# Side-chain changes in a minibinder against 7,8-dihydroneopterin aldolase

A lone tyrosine stood out among the histidines and prolines of this site on 7,8-dihydroneopterin aldolase, a folate biosynthesis enzyme from Actinomycetes. The site also took in a short helix and a proline-rich loop, and the binder was a small protein of 86 residues. All structures and binding outcomes described here were computed predictions rather than measurements.

Target sequence: MADRIELKGLVCYAHHGVLPHETKHGQAFTVDITCWVDFAEAAAGDDLTKTINYAELAQLAYDVAAGTPRQLIETVATEIADTAMERFMPLHAIEVTVHKPHAPIPLVFDDVAVVCRRNRKHRR

Starting binder: GIEIIKYPVLVNSGEELLKMMEIYFDEIEEKYKKEGGFKIFEHSFKSKRDKKGERVYYLTIKLRNKNGDIKIVIFAFRIRPKNHNQ

This is the structural model for those sequences.
Amino acid sequence: MADRIELKGLVCYAHHGVLPHETKHGQAFTVDITCWVDFAEAAAGDDLTKTINYAELAQLAYDVAAGTPRQLIETVATEIADTAMERFMPLHAIEVTVHKPHAPIPLVFDDVAVVCRRNRKHRR
Amino acid sequence: GIEIIKYPVLVNSGEELLKMMEIYFDEIEEKYKKEGGFKIFEHSFKSKRDKKGERVYYLTIKLRNKNGDIKIVIFAFRIRPKNHNQ
Repeated sequence: MADRIELKGLVCYAHHGVLPHETKHGQAFTVDITCWVDFAEAAAGDDLTKTINYAELAQLAYDVAAGTPRQLIETVATEIADTAMERFMPLHAIEVTVHKPHAPIPLVFDDVAVVCRRNRKHRR
Repeated sequence: GIEIIKYPVLVNSGEELLKMMEIYFDEIEEKYKKEGGFKIFEHSFKSKRDKKGERVYYLTIKLRNKNGDIKIVIFAFRIRPKNHNQ
């Protein structure tokens, strides 16, 4: 059983997509992140080094999501997930959702989102 | 201040709608850059049903200038049905 840290509704303005107005003018995206981490030791000792600093997590996600334009939001979600797994040793697993609510699709929908999941492998 | 401008647009397909979106982004950018130094800072694209149940697709483009003035330009697209009873 693992505790978790949730970052929800991180808004970033970025130029992801393939259509000219997307790459030139950009649009708003939203990122949700769930980090599975056992923080019992951190809580017992009030020790930031034994958990995930959610300010650092938010900045990492923002730097990727508002950074280099990508054709696919799958790429954005994947880069966030992979980078977080590399930087935060206590992280057991991560789920990154990237929302594109203003996708230029002439159909009726509320939202389009992709979800990337990564788990740390166990051996023995 | 804030100015809101609405344009109804009739198109023949979703493909034409997407093409017109690109044209309107370019036209709105150029027009309001020249007419007050406005820059696009936000947009949205959403659909809703009107009172008659018909789909309307709203492209909303928001612009502002260095003085803090805001313009909101709305293109309300309707796609002409291939077959309709009137």

Each variant made one change to the template, meaning the best design up to that point.

Variant 1. F41V, in the binder's second strand, left predicted binding about equal to that of the starting template. Both phenylalanine and valine only grazed target Y13, which suggested that the ring contributed little. Binder F45 lost its contact with target I105 at no apparent cost. The change was not kept.

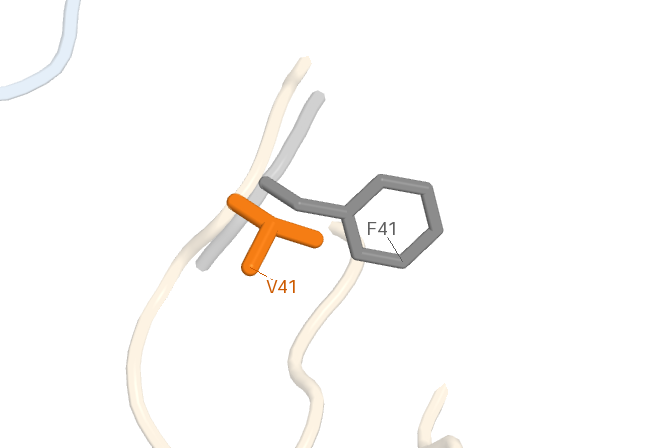
F41V, with no target residue near enough to draw; close-ups show the old side chain in gray, the new one in orange and target residues in blue. Here and below, any dashes link polar atoms that lie close in one sampled model; the text goes by what most predictions agree on, which may be fewer bonds.

Variant 2. F25S, in the binder's first helix, pushed predicted binding downward. The phenylalanine had rested against target H21 and H25, whose flat rings suit an aromatic partner. Serine was probably too small and polar to replace it, but this variant could not be placed reliably on the target, so its contacts were unknown. The template kept F25.

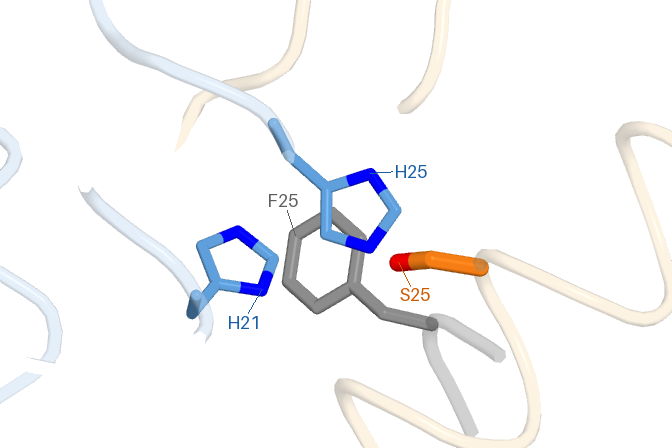
F25S, shown with target H21 and H25.

Variant 3. The R55P variant, altered in the third strand, was predicted to bind far more strongly than the template. Proline lay against target V108 just as arginine had, and binder F45 lost contact with target I105, so the contacts did not explain the gain. A compact, rigid, uncharged residue may have suited the nonpolar valine better than a long, charged one. R55P was carried forward.

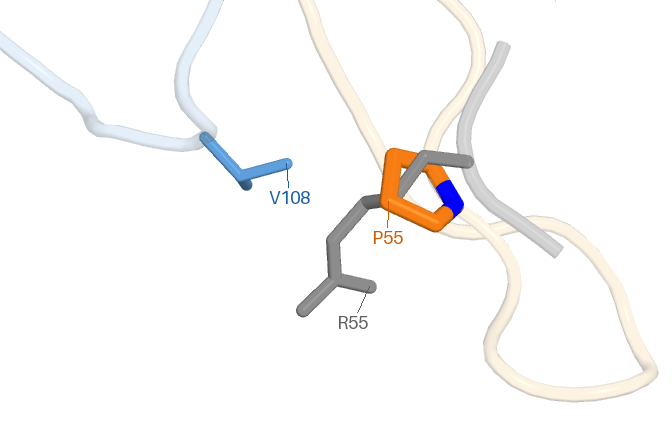
R55P beside target V108.

Variant 4. Adding Y57H to the third strand was expected to make binding tighter. Tyrosine had touched target P106 and L107 and hydrogen-bonded to the P106 backbone, whereas histidine kept only the packing against P106. Elsewhere, binder F45 gained contact with target I105 and P106, while binder L18 left target P106 and binder P55 left target V108. The smaller ring perhaps let the binder settle differently along the loop. Y57H joined the template.

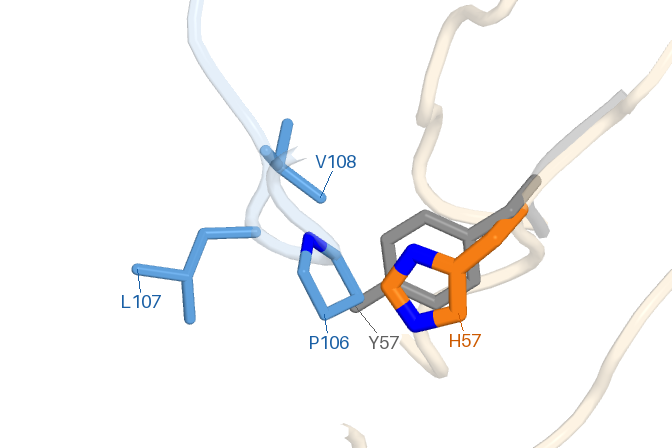
Y57H with target P106, L107 and V108.

Variant 5. E22D, in the first helix, rendered the modelled binder far less potent than the template. Aspartate preserved glutamate's hydrogen bonds to the side chain and backbone of target H21, along with its contact with target P20. However, neither it nor binder H43 still packed against target H21. With the charge unchanged, glutamate's extra methylene seemed to matter, and E22 stayed.

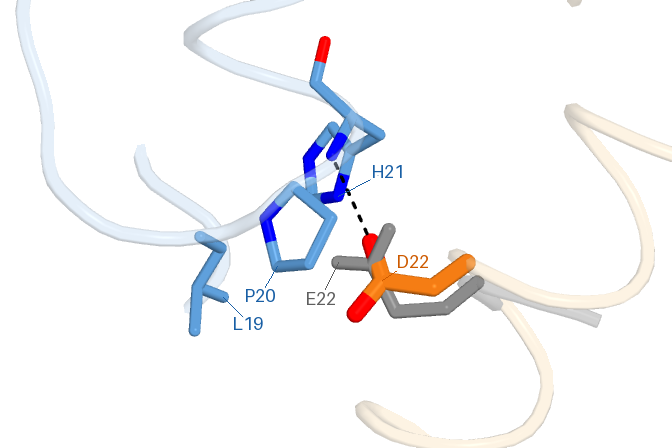
E22D near target L19, P20 and H21.

Variant 6. P81K, in a binder loop, basically moved predicted binding nowhere. Neither proline nor lysine made lasting contact with the target, so the new charge had no evident partner there. The template was unchanged.

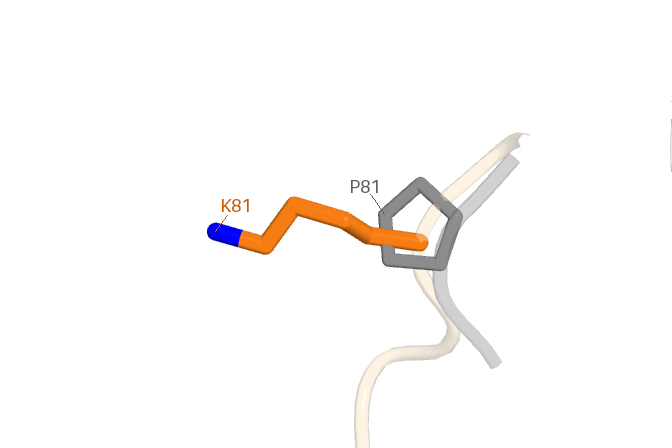
P81K, with no target residue close enough to appear.

Variant 7. For the L18F variant, altered in the first helix, computed binding was far weaker than the template's. Leucine had touched target P104, and phenylalanine spread across target P104, I105 and P106, but binder L17 lost its hold on P106. The ring may have won its contacts by crowding the helix away from the loop. It was set aside.

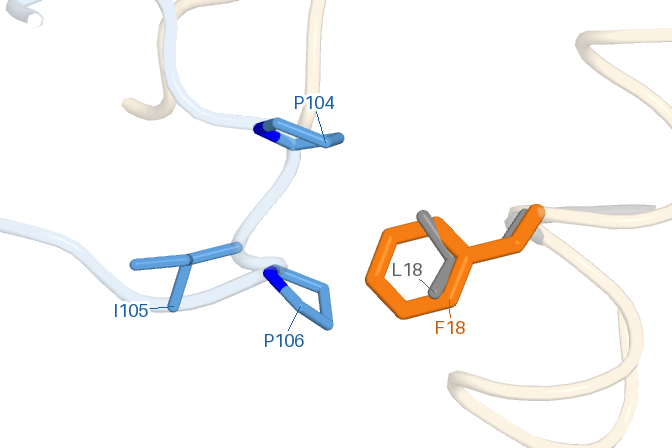
L18F with target P104, I105 and P106.

Variant 8. Putting L18V into the binder made no appreciable difference to predicted binding. Valine only brushed target L19, P104 and P106, where leucine had sat firmly against P104. Close packing from this position therefore appeared dispensable. The template retained leucine.

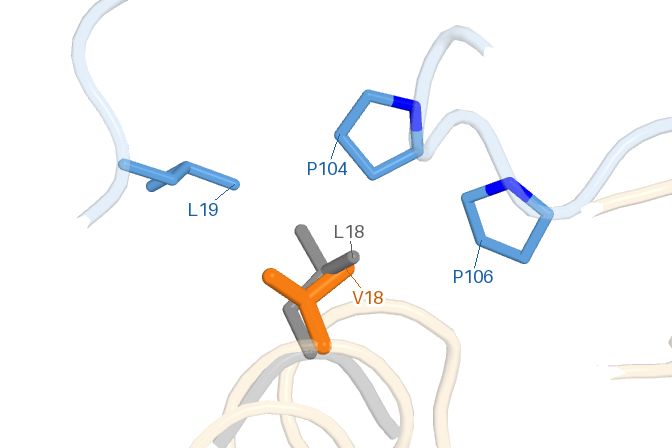
L18V alongside target L19, P104 and P106.

Variant 9. L18Y left the binder far less potent than the template in the prediction. Tyrosine kept leucine's contact with target P104, reached target L19 and P106, and hydrogen-bonded to the P104 backbone. As with phenylalanine, binder L17 came away from target P106. The new bond apparently could not offset the cost of fitting a ring here, and the change was dropped.

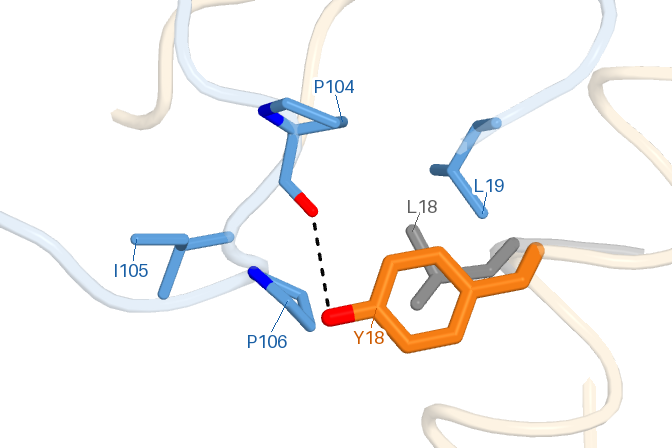
L18Y with target L19, P104, I105 and P106.

Variant 10. H43T, in the second strand, pushed predicted binding upward. Histidine had leaned on target H21 and Q27 and hydrogen-bonded to the backbone of target G26. Threonine gave up that packing, kept the G26 bond and added a backbone hydrogen bond with target Y13. Binder K46 also gained a bond to the backbone of target P101, and binder H57 reached target L107. Threonine favors extended strands, which may have helped align the backbone with the target's. H43T was carried forward.

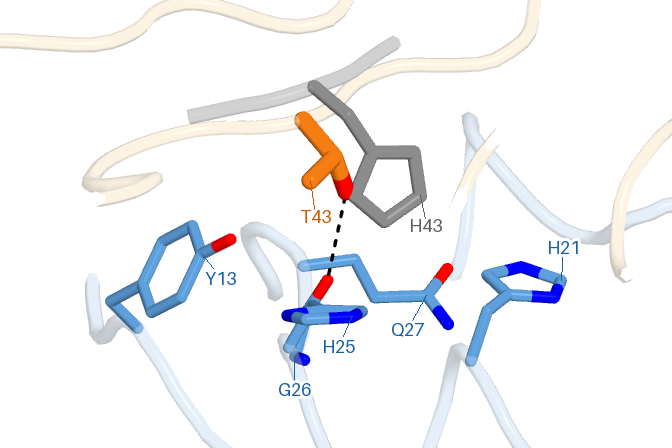
H43T among target Y13, H21, H25, G26 and Q27.

Variant 11. The L18W variant had weaker predicted binding than the template. Tryptophan traded leucine's packing against target P104 for a hydrogen bond to that residue's backbone and contacts with target L19 and P106. Binder K46 gained a bond to the backbone of target F109, but binder L17 lost target P106 and binder H57 lost target L107. Crowding again seemed likely, although the contacts did not explain why the largest ring drew a milder penalty. Leucine stayed.

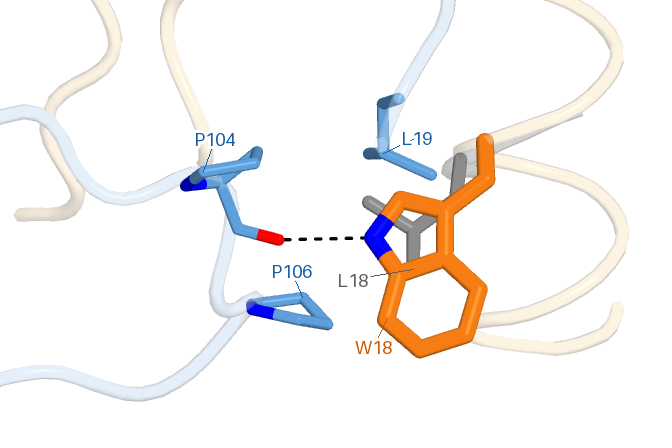
L18W beside target L19, P104 and P106.

Variant 12. Adding F25T was expected to make binding much weaker. Threonine still touched target H21 and H25. Binder M21 even gained contact with target H21 and P104, and binder D26 formed a salt bridge with target K24. Yet binder E22 lost both its hydrogen bonding and its packing with target H21, suggesting that the phenylalanine had helped position the helix. The change was not adopted.

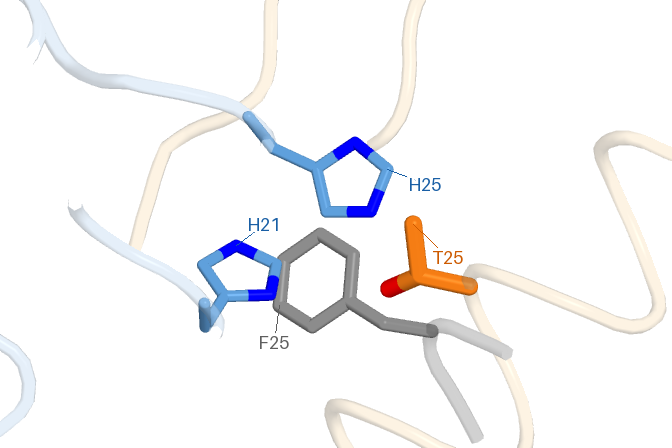
F25T with target H21 and H25.

Variant 13. Y24L, in the first helix, left the modelled binder about as potent as the template. Neither residue engaged the target consistently. Successive side chains in a helix point in different directions, which could explain this tolerance right beside binder F25. The template kept Y24.

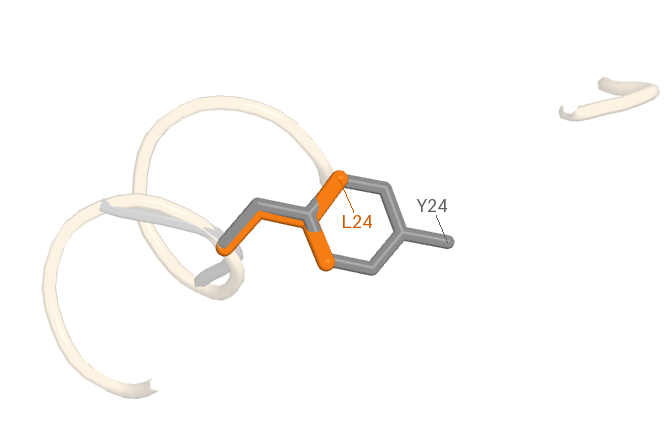
Y24L, with no target residue near enough to be shown.

Variant 14. F25Q drove predicted binding sharply downward. Glutamine preserved the contacts with target H21 and H25 and hydrogen-bonded to H21, while binder E22 lost its own bond to that side chain. Binder H57 also left target L107. New contacts from binder T43 to target H25 and from binder K46 to the backbone of target F109 did not compensate. Like serine and threonine, glutamine seemed a poor substitute for a broad aromatic face, and F25 remained.

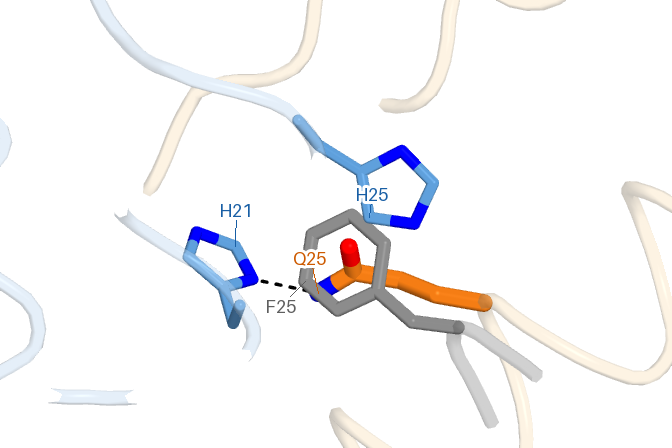
F25Q next to target H21 and H25.

Variant 15. For the S44P variant, altered in the second strand, computed binding fell far below the template's. Serine had rested against target H102, which proline scarcely reached. Binder T43 lost its backbone bond with target Y13, and binder H57 lost target L107, although binder E29 and K46 gained packing against target H25 and D110, respectively. Proline restricts the backbone and lacks an amide hydrogen, so it probably distorted a strand that bound through its backbone. Serine was retained.

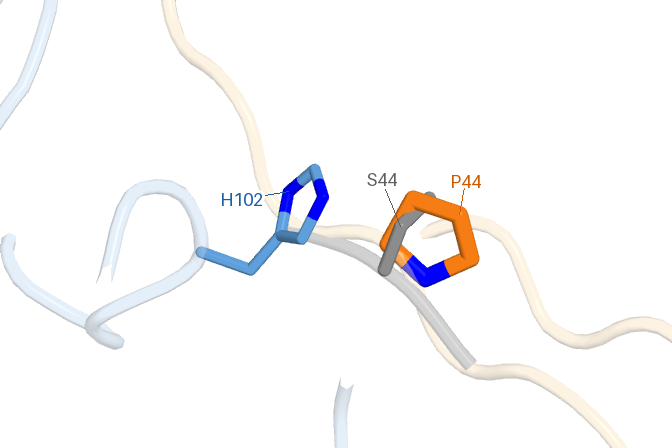
S44P beside target H102.

Variant 16. Introducing F45H into the second strand was expected to make binding far weaker. Histidine kept the backbone bond with target H102 and the contact with target P104, exchanged target P106 for I105, and hydrogen-bonded to the backbone of target A103. Binder L18 picked up target P106, while binder K46 lost its bond to the backbone of target P101. This largely nonpolar stretch of loop apparently preferred the more hydrophobic ring, and F45 stayed.

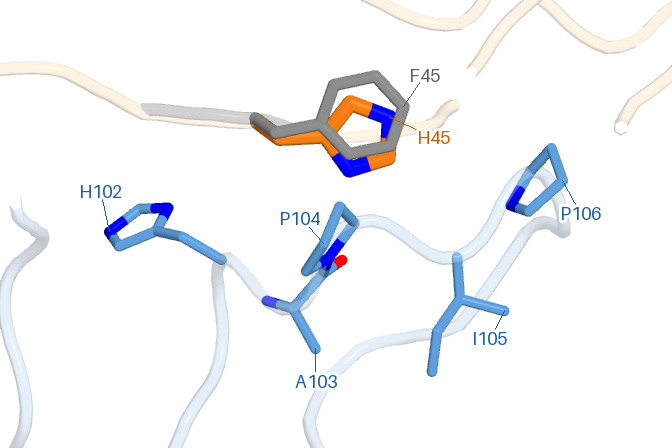
F45H with target H102, A103, P104, I105 and P106.

The best design overall combined H43T/R55P/Y57H. It was predicted to bind far better than the starting binder, and its interface was modelled with confidence.

Final binder: GIEIIKYPVLVNSGEELLKMMEIYFDEIEEKYKKEGGFKIFETSFKSKRDKKGEPVHYLTIKLRNKNGDIKIVIFAFRIRPKNHNQ

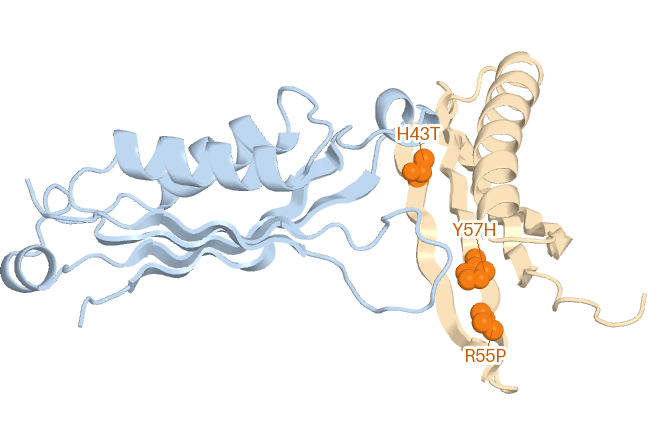
The whole final complex, with the target in pale blue, the binder in pale orange and the side chains changed by H43T/R55P/Y57H as orange spheres.

Against the target's helix, the predictions favored an aromatic ring at binder position 25, facing target H21 and H25, and the full reach of glutamate at binder position 22. In the binder's second strand, they favored threonine at 43 and serine over proline at 44, preserving the backbone bond with target Y13. Binder position 45 did better with hydrophobic phenylalanine against target P104 and P106. Farther along that loop, the preferred binder residues were smaller than the originals: histidine at 57 beside target P106 and L107, and proline at 55 beside target V108.

Binder position 18 accepted leucine or valine, and the changes tried at 24, 41 and 81 mattered little. The predictions disfavored aromatic bulk at 18, a shorter acid at 22, proline at 44 and polar replacements for the phenylalanines at 25 and 45, even when the new side chain brought a hydrogen bond of its own.